Client: The target is a lipocalin-like domain-containing protein from Methylocystaceae: MFASHRACVSEIERQYADDQRRIAEKTVEADGSSRETSLETSGIERTGTNDVRYQATIWYHHGRVRTDLGKIETSHSFETRLQECKGAMLHMSGETGYTLSTFEPWKKSAP

The starting nanobody, numbered sequentially along its chain, is: QVQLQESGGGLVQAGGSLRLSCAASGSTSNIFRMGWYRQAPGKQRELVAAIFRNGLTLYANSVKGRFTISRDNAANTVYLQMNSLKPEDTAVYYCNVLQRISGKPHQEYWGQGTQVTVSS

Consultant: All structures and binding outcomes here are predicted rather than measured.

Client: What does Glu108→Gly do in the binder's CDR3?

Consultant: Predicted affinity falls. Glu108 only grazes the target's Trp59 and Thr99, yet with glycine the binder has no reliable placement. Such light contacts hardly explain the loss, though glycine's flexibility may loosen the loop.

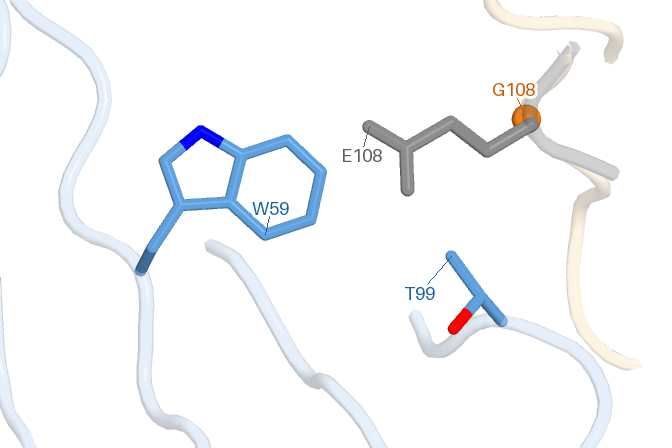
Glu108→Gly, overlaid on the earlier design's pose near Trp59 and Thr99, with the old side chain gray, the new one orange and target residues blue. Dashes in these pictures mark polar contacts in a single prediction; a bond that most other predictions lack is treated as absent in the text.

Client: And Leu58→Lys, in CDR2?

Consultant: That is a poorer predicted binder than the starting design. Leucine rests against the target's Thr41 and Gln55, while the lysine variant's position on the target is uncertain. A long, charged side chain is probably a poor substitute for compact nonpolar packing.

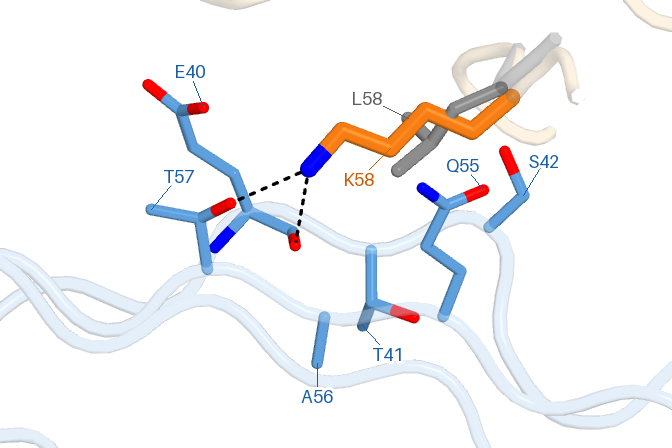
Leu58→Lys beside the target's Glu40, Thr41, Ser42, Gln55, Ala56 and Thr57.

Client: What about Phe52→Leu, also in CDR2?

Consultant: Predicted affinity falls. The phenylalanine ring lies against the target's Gln55 and Thr80, and with leucine no dependable complex emerges. Both residues are hydrophobic, so the ring's size or flat shape may be what matters.

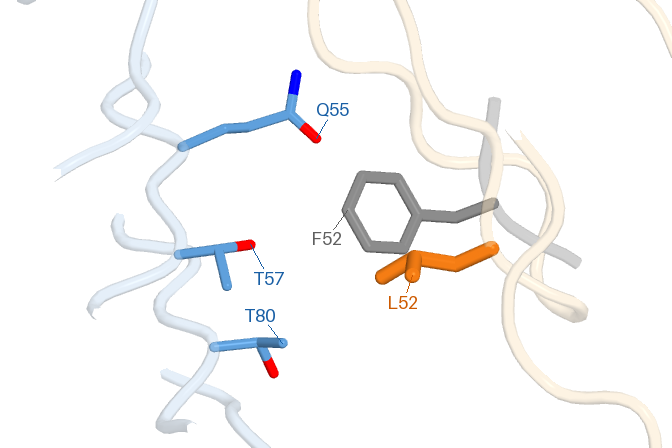
Phe52→Leu with the target's Gln55, Thr57 and Thr80.

Client: How does Leu98→Tyr fare in CDR3?

Consultant: It makes a poorer predicted binder. Leu98 sits against the target's Trp59, and the tyrosine variant cannot be placed with confidence. The larger, rigid ring may fit badly beside the tryptophan.

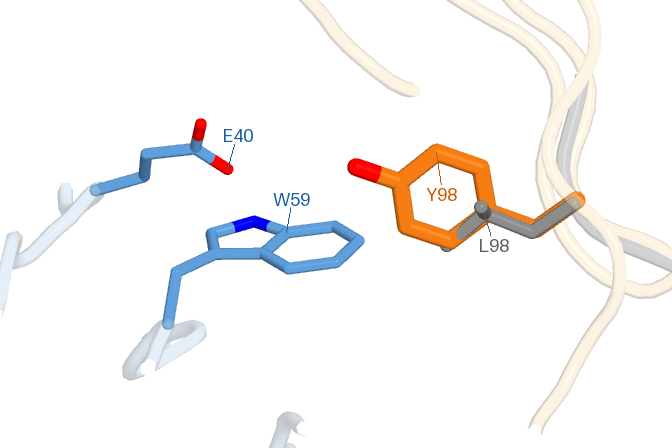
Leu98→Tyr, overlaid on the earlier design's pose near the target's Glu40 and Trp59.

Client: What happens with His106→Phe in CDR3?

Consultant: Predicted affinity rises sharply, and this becomes the best design so far. Like histidine, phenylalanine packs against the target's Phe78 and Gly97, and its backbone hydrogen-bonds to the backbone of the target's Tyr98 and Leu100. With the partners unchanged, the gain probably comes from fit: glycine has no side chain, leaving room for a nonpolar ring to lie against the strand beside Phe78.

Elsewhere, the binder's Phe32 gains contact with the target's Thr80, and the binder's Leu56 with the target's Gln55. The binder's Arg33 loses its hydrogen bond to the target's Thr57.

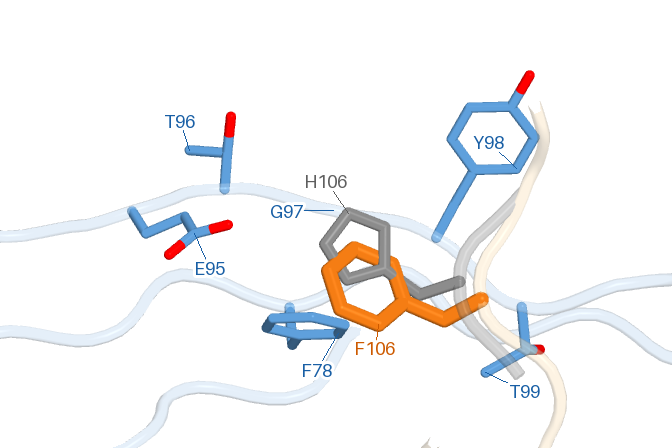
His106→Phe among the target's Phe78, Glu95, Thr96, Gly97, Tyr98 and Thr99.

Client: With Phe106 carried forward, what does Leu56→His do in CDR2?

Consultant: Predicted affinity falls. Histidine keeps leucine's contacts with the target's Gln55 and Leu82, and adds a hydrogen bond to Gln55. An extra hydrogen bond need not help, since polar groups must give up water to form it, and the target's Leu82 probably prefers a nonpolar neighbor.

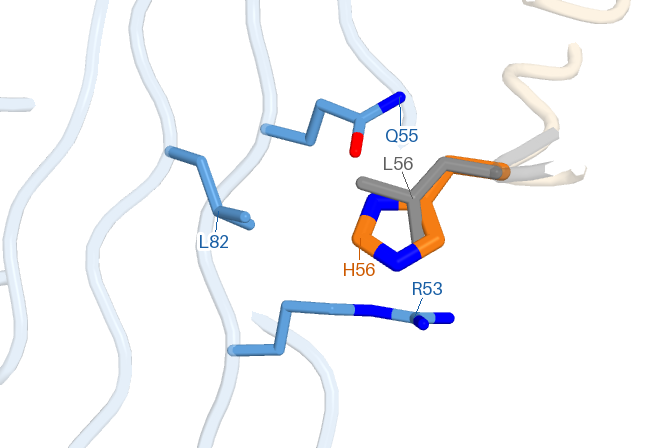
Leu56→His with the target's Arg53, Gln55 and Leu82.

Client: And Leu58→Phe in CDR2?

Consultant: It is a much poorer predicted binder than the best design so far. Where leucine touches the target's Thr41 and Gln55, the ring leaves Gln55 and lies against Glu40, Thr41 and Ser42. The binder's Asn61 now meets Ser42, while its Lys64 loses a hydrogen bond to that residue's backbone. Taken with the lysine result, this suggests a site suited to a medium-sized aliphatic side chain.

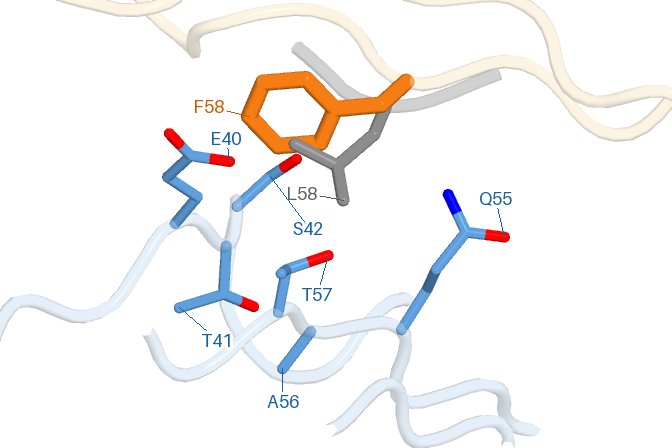
Leu58→Phe beside the target's Glu40, Thr41, Ser42, Gln55, Ala56 and Thr57.

Client: What does Phe52→Trp give in CDR2?

Consultant: A fall in predicted affinity. In the best design so far, Phe52 only brushes the target's Gln55, Thr57 and Thr80, and tryptophan does no more. Other binder residues shift: Phe32 loses the target's Thr80, Leu56 loses the target's Leu82, and Lys64 loses its hydrogen bond to the target's Ser42, which Asn61 now touches. Since leucine also falls short, phenylalanine may be the size that lets the surrounding contacts settle.

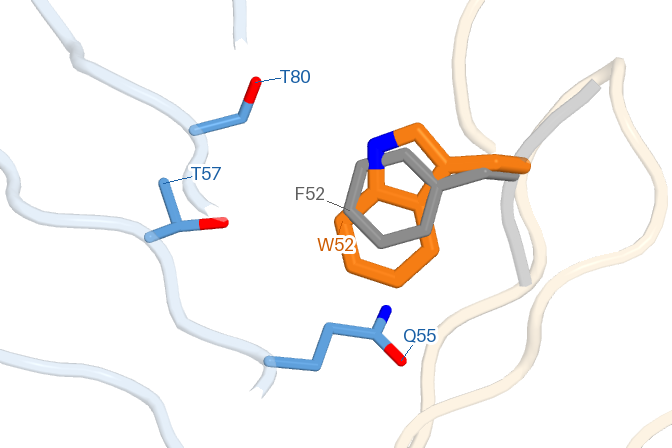
Phe52→Trp with the target's Gln55, Thr57 and Thr80.

Client: How does Leu98→Tyr fare now that the binder has Phe106?

Consultant: Predicted affinity falls steeply. This time the complex can be placed, and tyrosine keeps leucine's contact with the target's Trp59 while also reaching Thr99. The contacts alone don't explain the loss, but tyrosine is disfavored in both backgrounds, which suggests that leucine's smaller shape fits better.

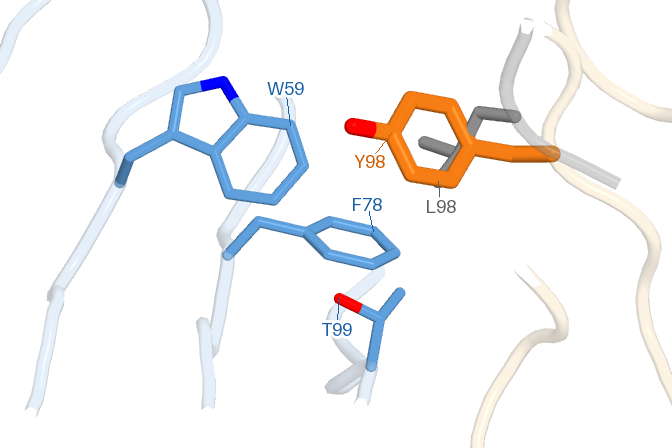
Leu98→Tyr with the target's Trp59, Phe78 and Thr99.

Client: What about Leu56→Ala in CDR2?

Consultant: The variant is a poorer predicted binder. Leucine packs against the target's Gln55 and Leu82, whereas alanine only just reaches Gln55 and misses Leu82. Together with histidine, this suggests the position needs both reach and nonpolar character.

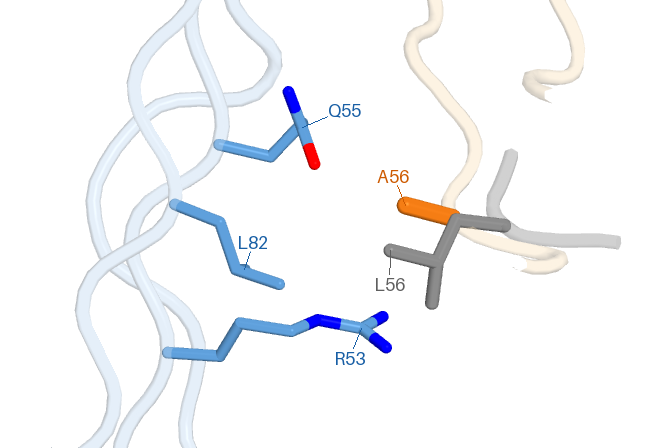
Leu56→Ala with the target's Arg53, Gln55 and Leu82.

Client: And Phe106→Glu in CDR3?

Consultant: Predicted affinity falls a long way. The ring that covers the target's Phe78 and Gly97 is gone, and the binder has no clear placement. Burying a carboxylate there would probably be costly, especially with the target's Glu95 nearby.

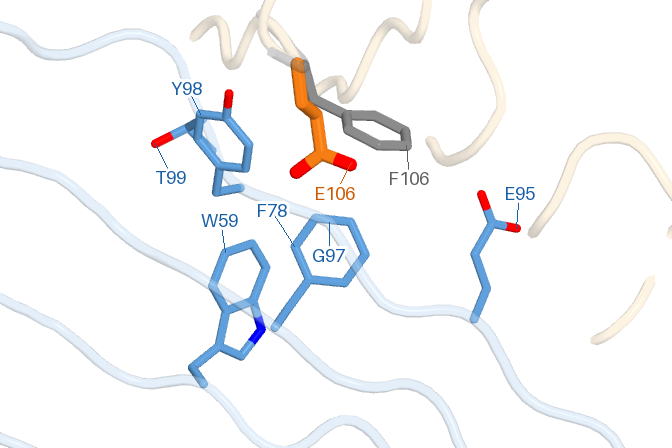
Phe106→Glu, overlaid on the earlier design's pose near the target's Trp59, Phe78, Glu95, Gly97, Tyr98 and Thr99.

Client: What does Arg100→Lys do in CDR3?

Consultant: Predicted affinity stays about the same. Lysine keeps arginine's salt bridge with the target's Glu95, although the binder's Phe32 loses contact with the target's Phe78. Either positive side chain seems to serve, and Arg100 stays.

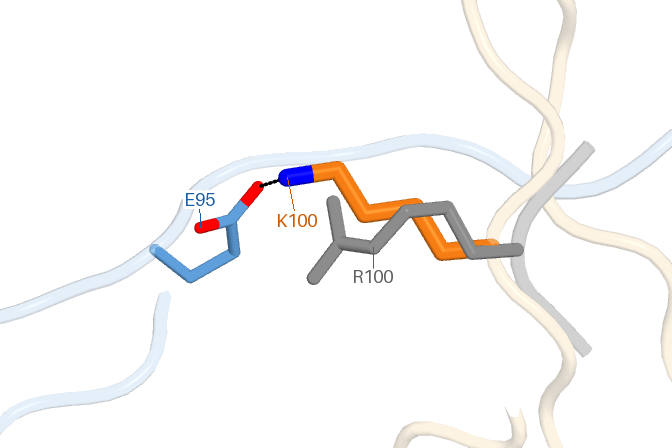
Arg100→Lys beside the target's Glu95.

Client: And the binder's Thr57→Gln, in CDR2?

Consultant: It is a comparable predicted binder. Threonine and glutamine both merely skim the target's Gln55, so this side chain probably contributes little. The replacement is not carried forward.

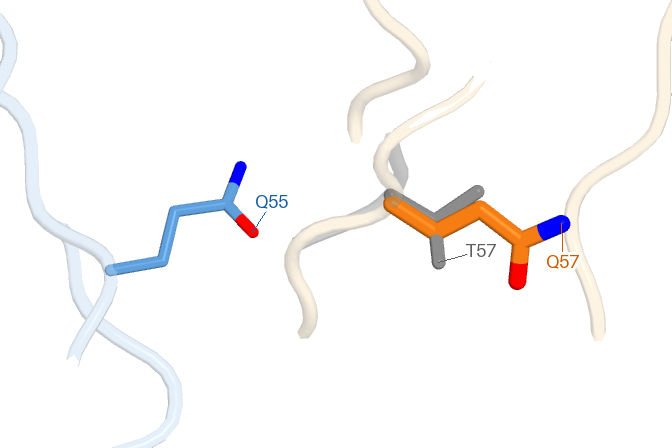
Thr57→Gln beside the target's Gln55.

Client: How does Phe32→Glu fare in CDR1?

Consultant: There is a large fall in predicted affinity. Phenylalanine packs against the target's Phe78, Thr80 and Glu95. Glutamate gives that up and puts a negative charge close to Glu95. Lost packing and repulsion probably both contribute, and a new contact between the binder's Glu108 and the target's Thr99 does not make up for them.

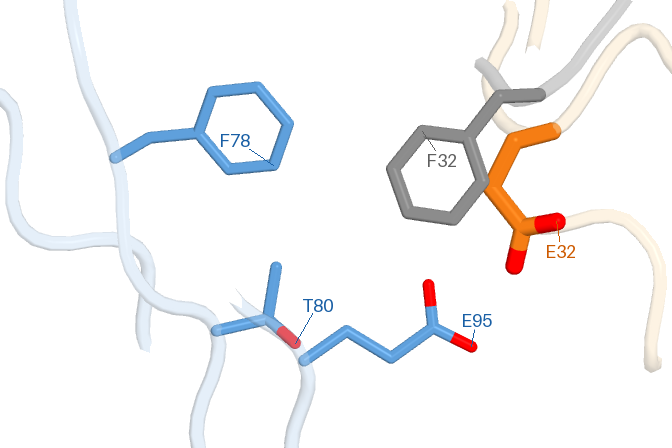
Phe32→Glu with the target's Phe78, Thr80 and Glu95.

Client: What about Phe106→Leu in CDR3?

Consultant: That is a far poorer predicted binder. Phenylalanine lies against the target's Phe78 and Gly97, but leucine yields no trustworthy arrangement of the complex. Hydrophobicity alone seems insufficient: a branched side chain probably cannot cover this surface as a flat ring does.

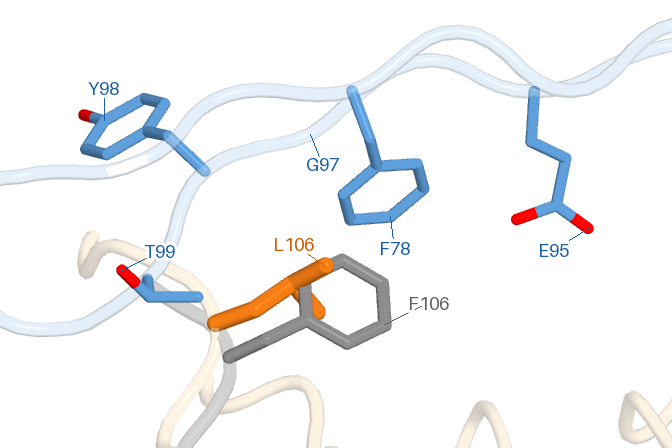
Phe106→Leu among the target's Phe78, Glu95, Gly97, Tyr98 and Thr99.

Client: And Phe106→Lys at the same position?

Consultant: Predicted affinity falls sharply. Without the ring against the target's Phe78 and Gly97, the binder's placement is again uncertain. Both charges and an aliphatic side chain are disfavored, and histidine trails phenylalanine, so the site appears to want a nonpolar aromatic ring.

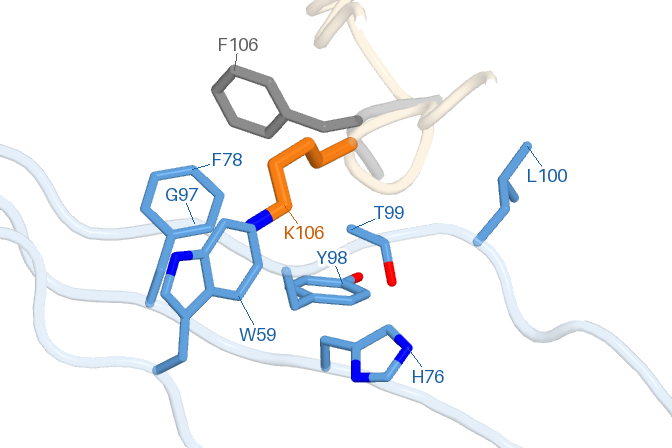
Phe106→Lys, overlaid on the earlier design's pose near the target's Trp59, His76, Phe78, Gly97, Tyr98, Thr99 and Leu100.

Client: What does Pro105→Leu do in CDR3?

Consultant: Predicted affinity rises, making this the best design so far. Proline touches the target's Tyr98, Thr99 and Leu100, and leucine keeps Tyr98 and Leu100. The larger change is next door, where the binder's Lys104 now hydrogen-bonds to the target's Thr96, packs against its Tyr98 and forms a backbone-to-backbone hydrogen bond with that tyrosine. Proline restricts backbone geometry, so replacing it may let the loop pair further along the target's strand.

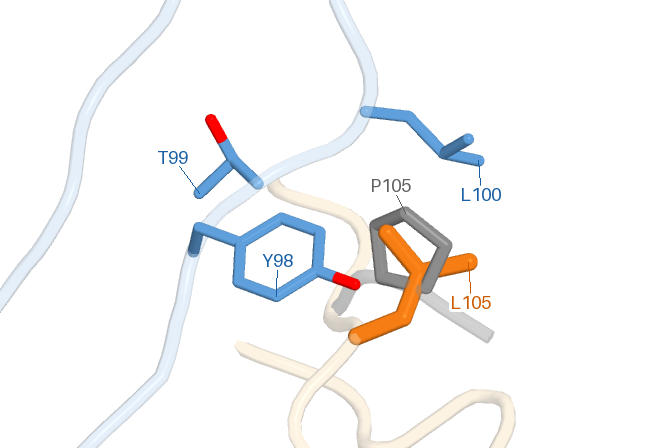
Pro105→Leu with the target's Tyr98, Thr99 and Leu100.

Client: With Leu105 carried forward too, what does Glu108→Asp do in CDR3?

Consultant: Predicted affinity is essentially unchanged, so Glu108 stays. Glutamate lightly touches the target's Trp59, His76 and Thr99, and the shorter aspartate grazes only Thr99. Those contacts seem dispensable, which suggests that glycine's earlier loss has more to do with flexibility or the missing charge.

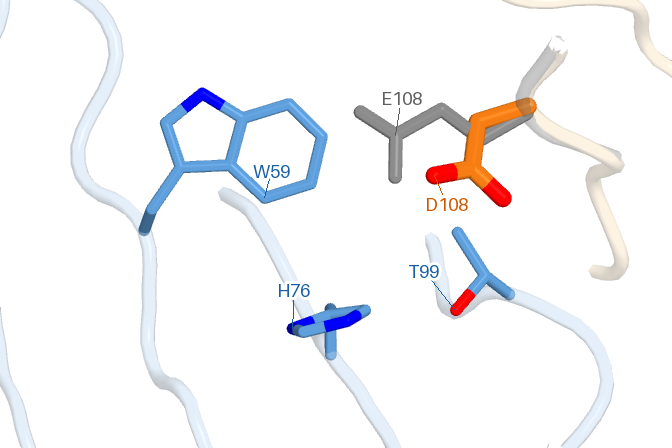
Glu108→Asp with the target's Trp59, His76 and Thr99.

Client: Which design is best overall?

Consultant: The one carrying His106→Phe and Pro105→Leu. It is a far better predicted binder than the starting design, with a confidently modelled interface. Its sequence is: QVQLQESGGGLVQAGGSLRLSCAASGSTSNIFRMGWYRQAPGKQRELVAAIFRNGLTLYANSVKGRFTISRDNAANTVYLQMNSLKPEDTAVYYCNVLQRISGKLFQEYWGQGTQVTVSS

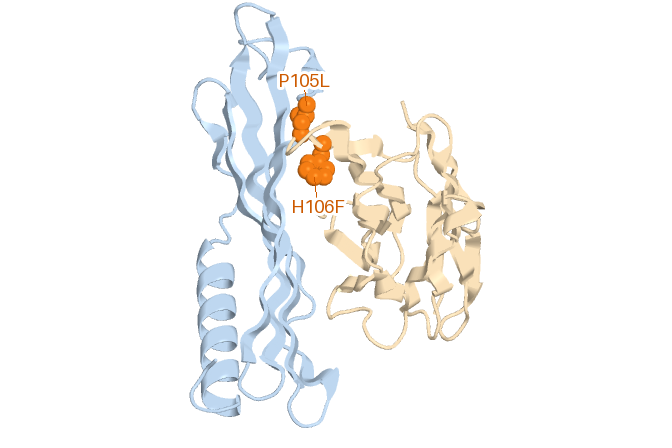
The whole final complex, with the target pale blue, the binder pale orange and the side chains that differ from the start as orange spheres.

Client: What does this target want from a binder?

Consultant: The predictions favor a CDR3 that pairs backbone to backbone with the target around Tyr98 and Leu100. Binder position 106 needs a nonpolar aromatic ring over the target's Phe78 and Gly97, and leucine is preferred to proline at 105, apparently letting Lys104 join the pairing.

Around that core, they favor the binder's Phe32 against the target's Phe78, Thr80 and Glu95, with arginine or lysine at binder position 100 to pair with Glu95. Leucine is preferred at binder positions 56, 58 and 98, facing the target's Leu82, Thr41 and Trp59 respectively, and phenylalanine at 52. The modelled interface also has salt bridges from the binder's Arg33 to the target's Glu40 and from its Lys64 to the target's Glu45, and the binder's Tyr37 and Leu47 contact Glu40, though no variant tests these residues.

On the binder, the predictions argue against charged or aliphatic side chains at 106, a negative charge at 32, aromatic bulk at 58 or 98, and lysine at 58. They also disfavor a small or polar residue at 56, leucine or tryptophan at 52, and glycine at 108. Glutamine at 57 and aspartate at 108 are tolerated, but bring no predicted gain.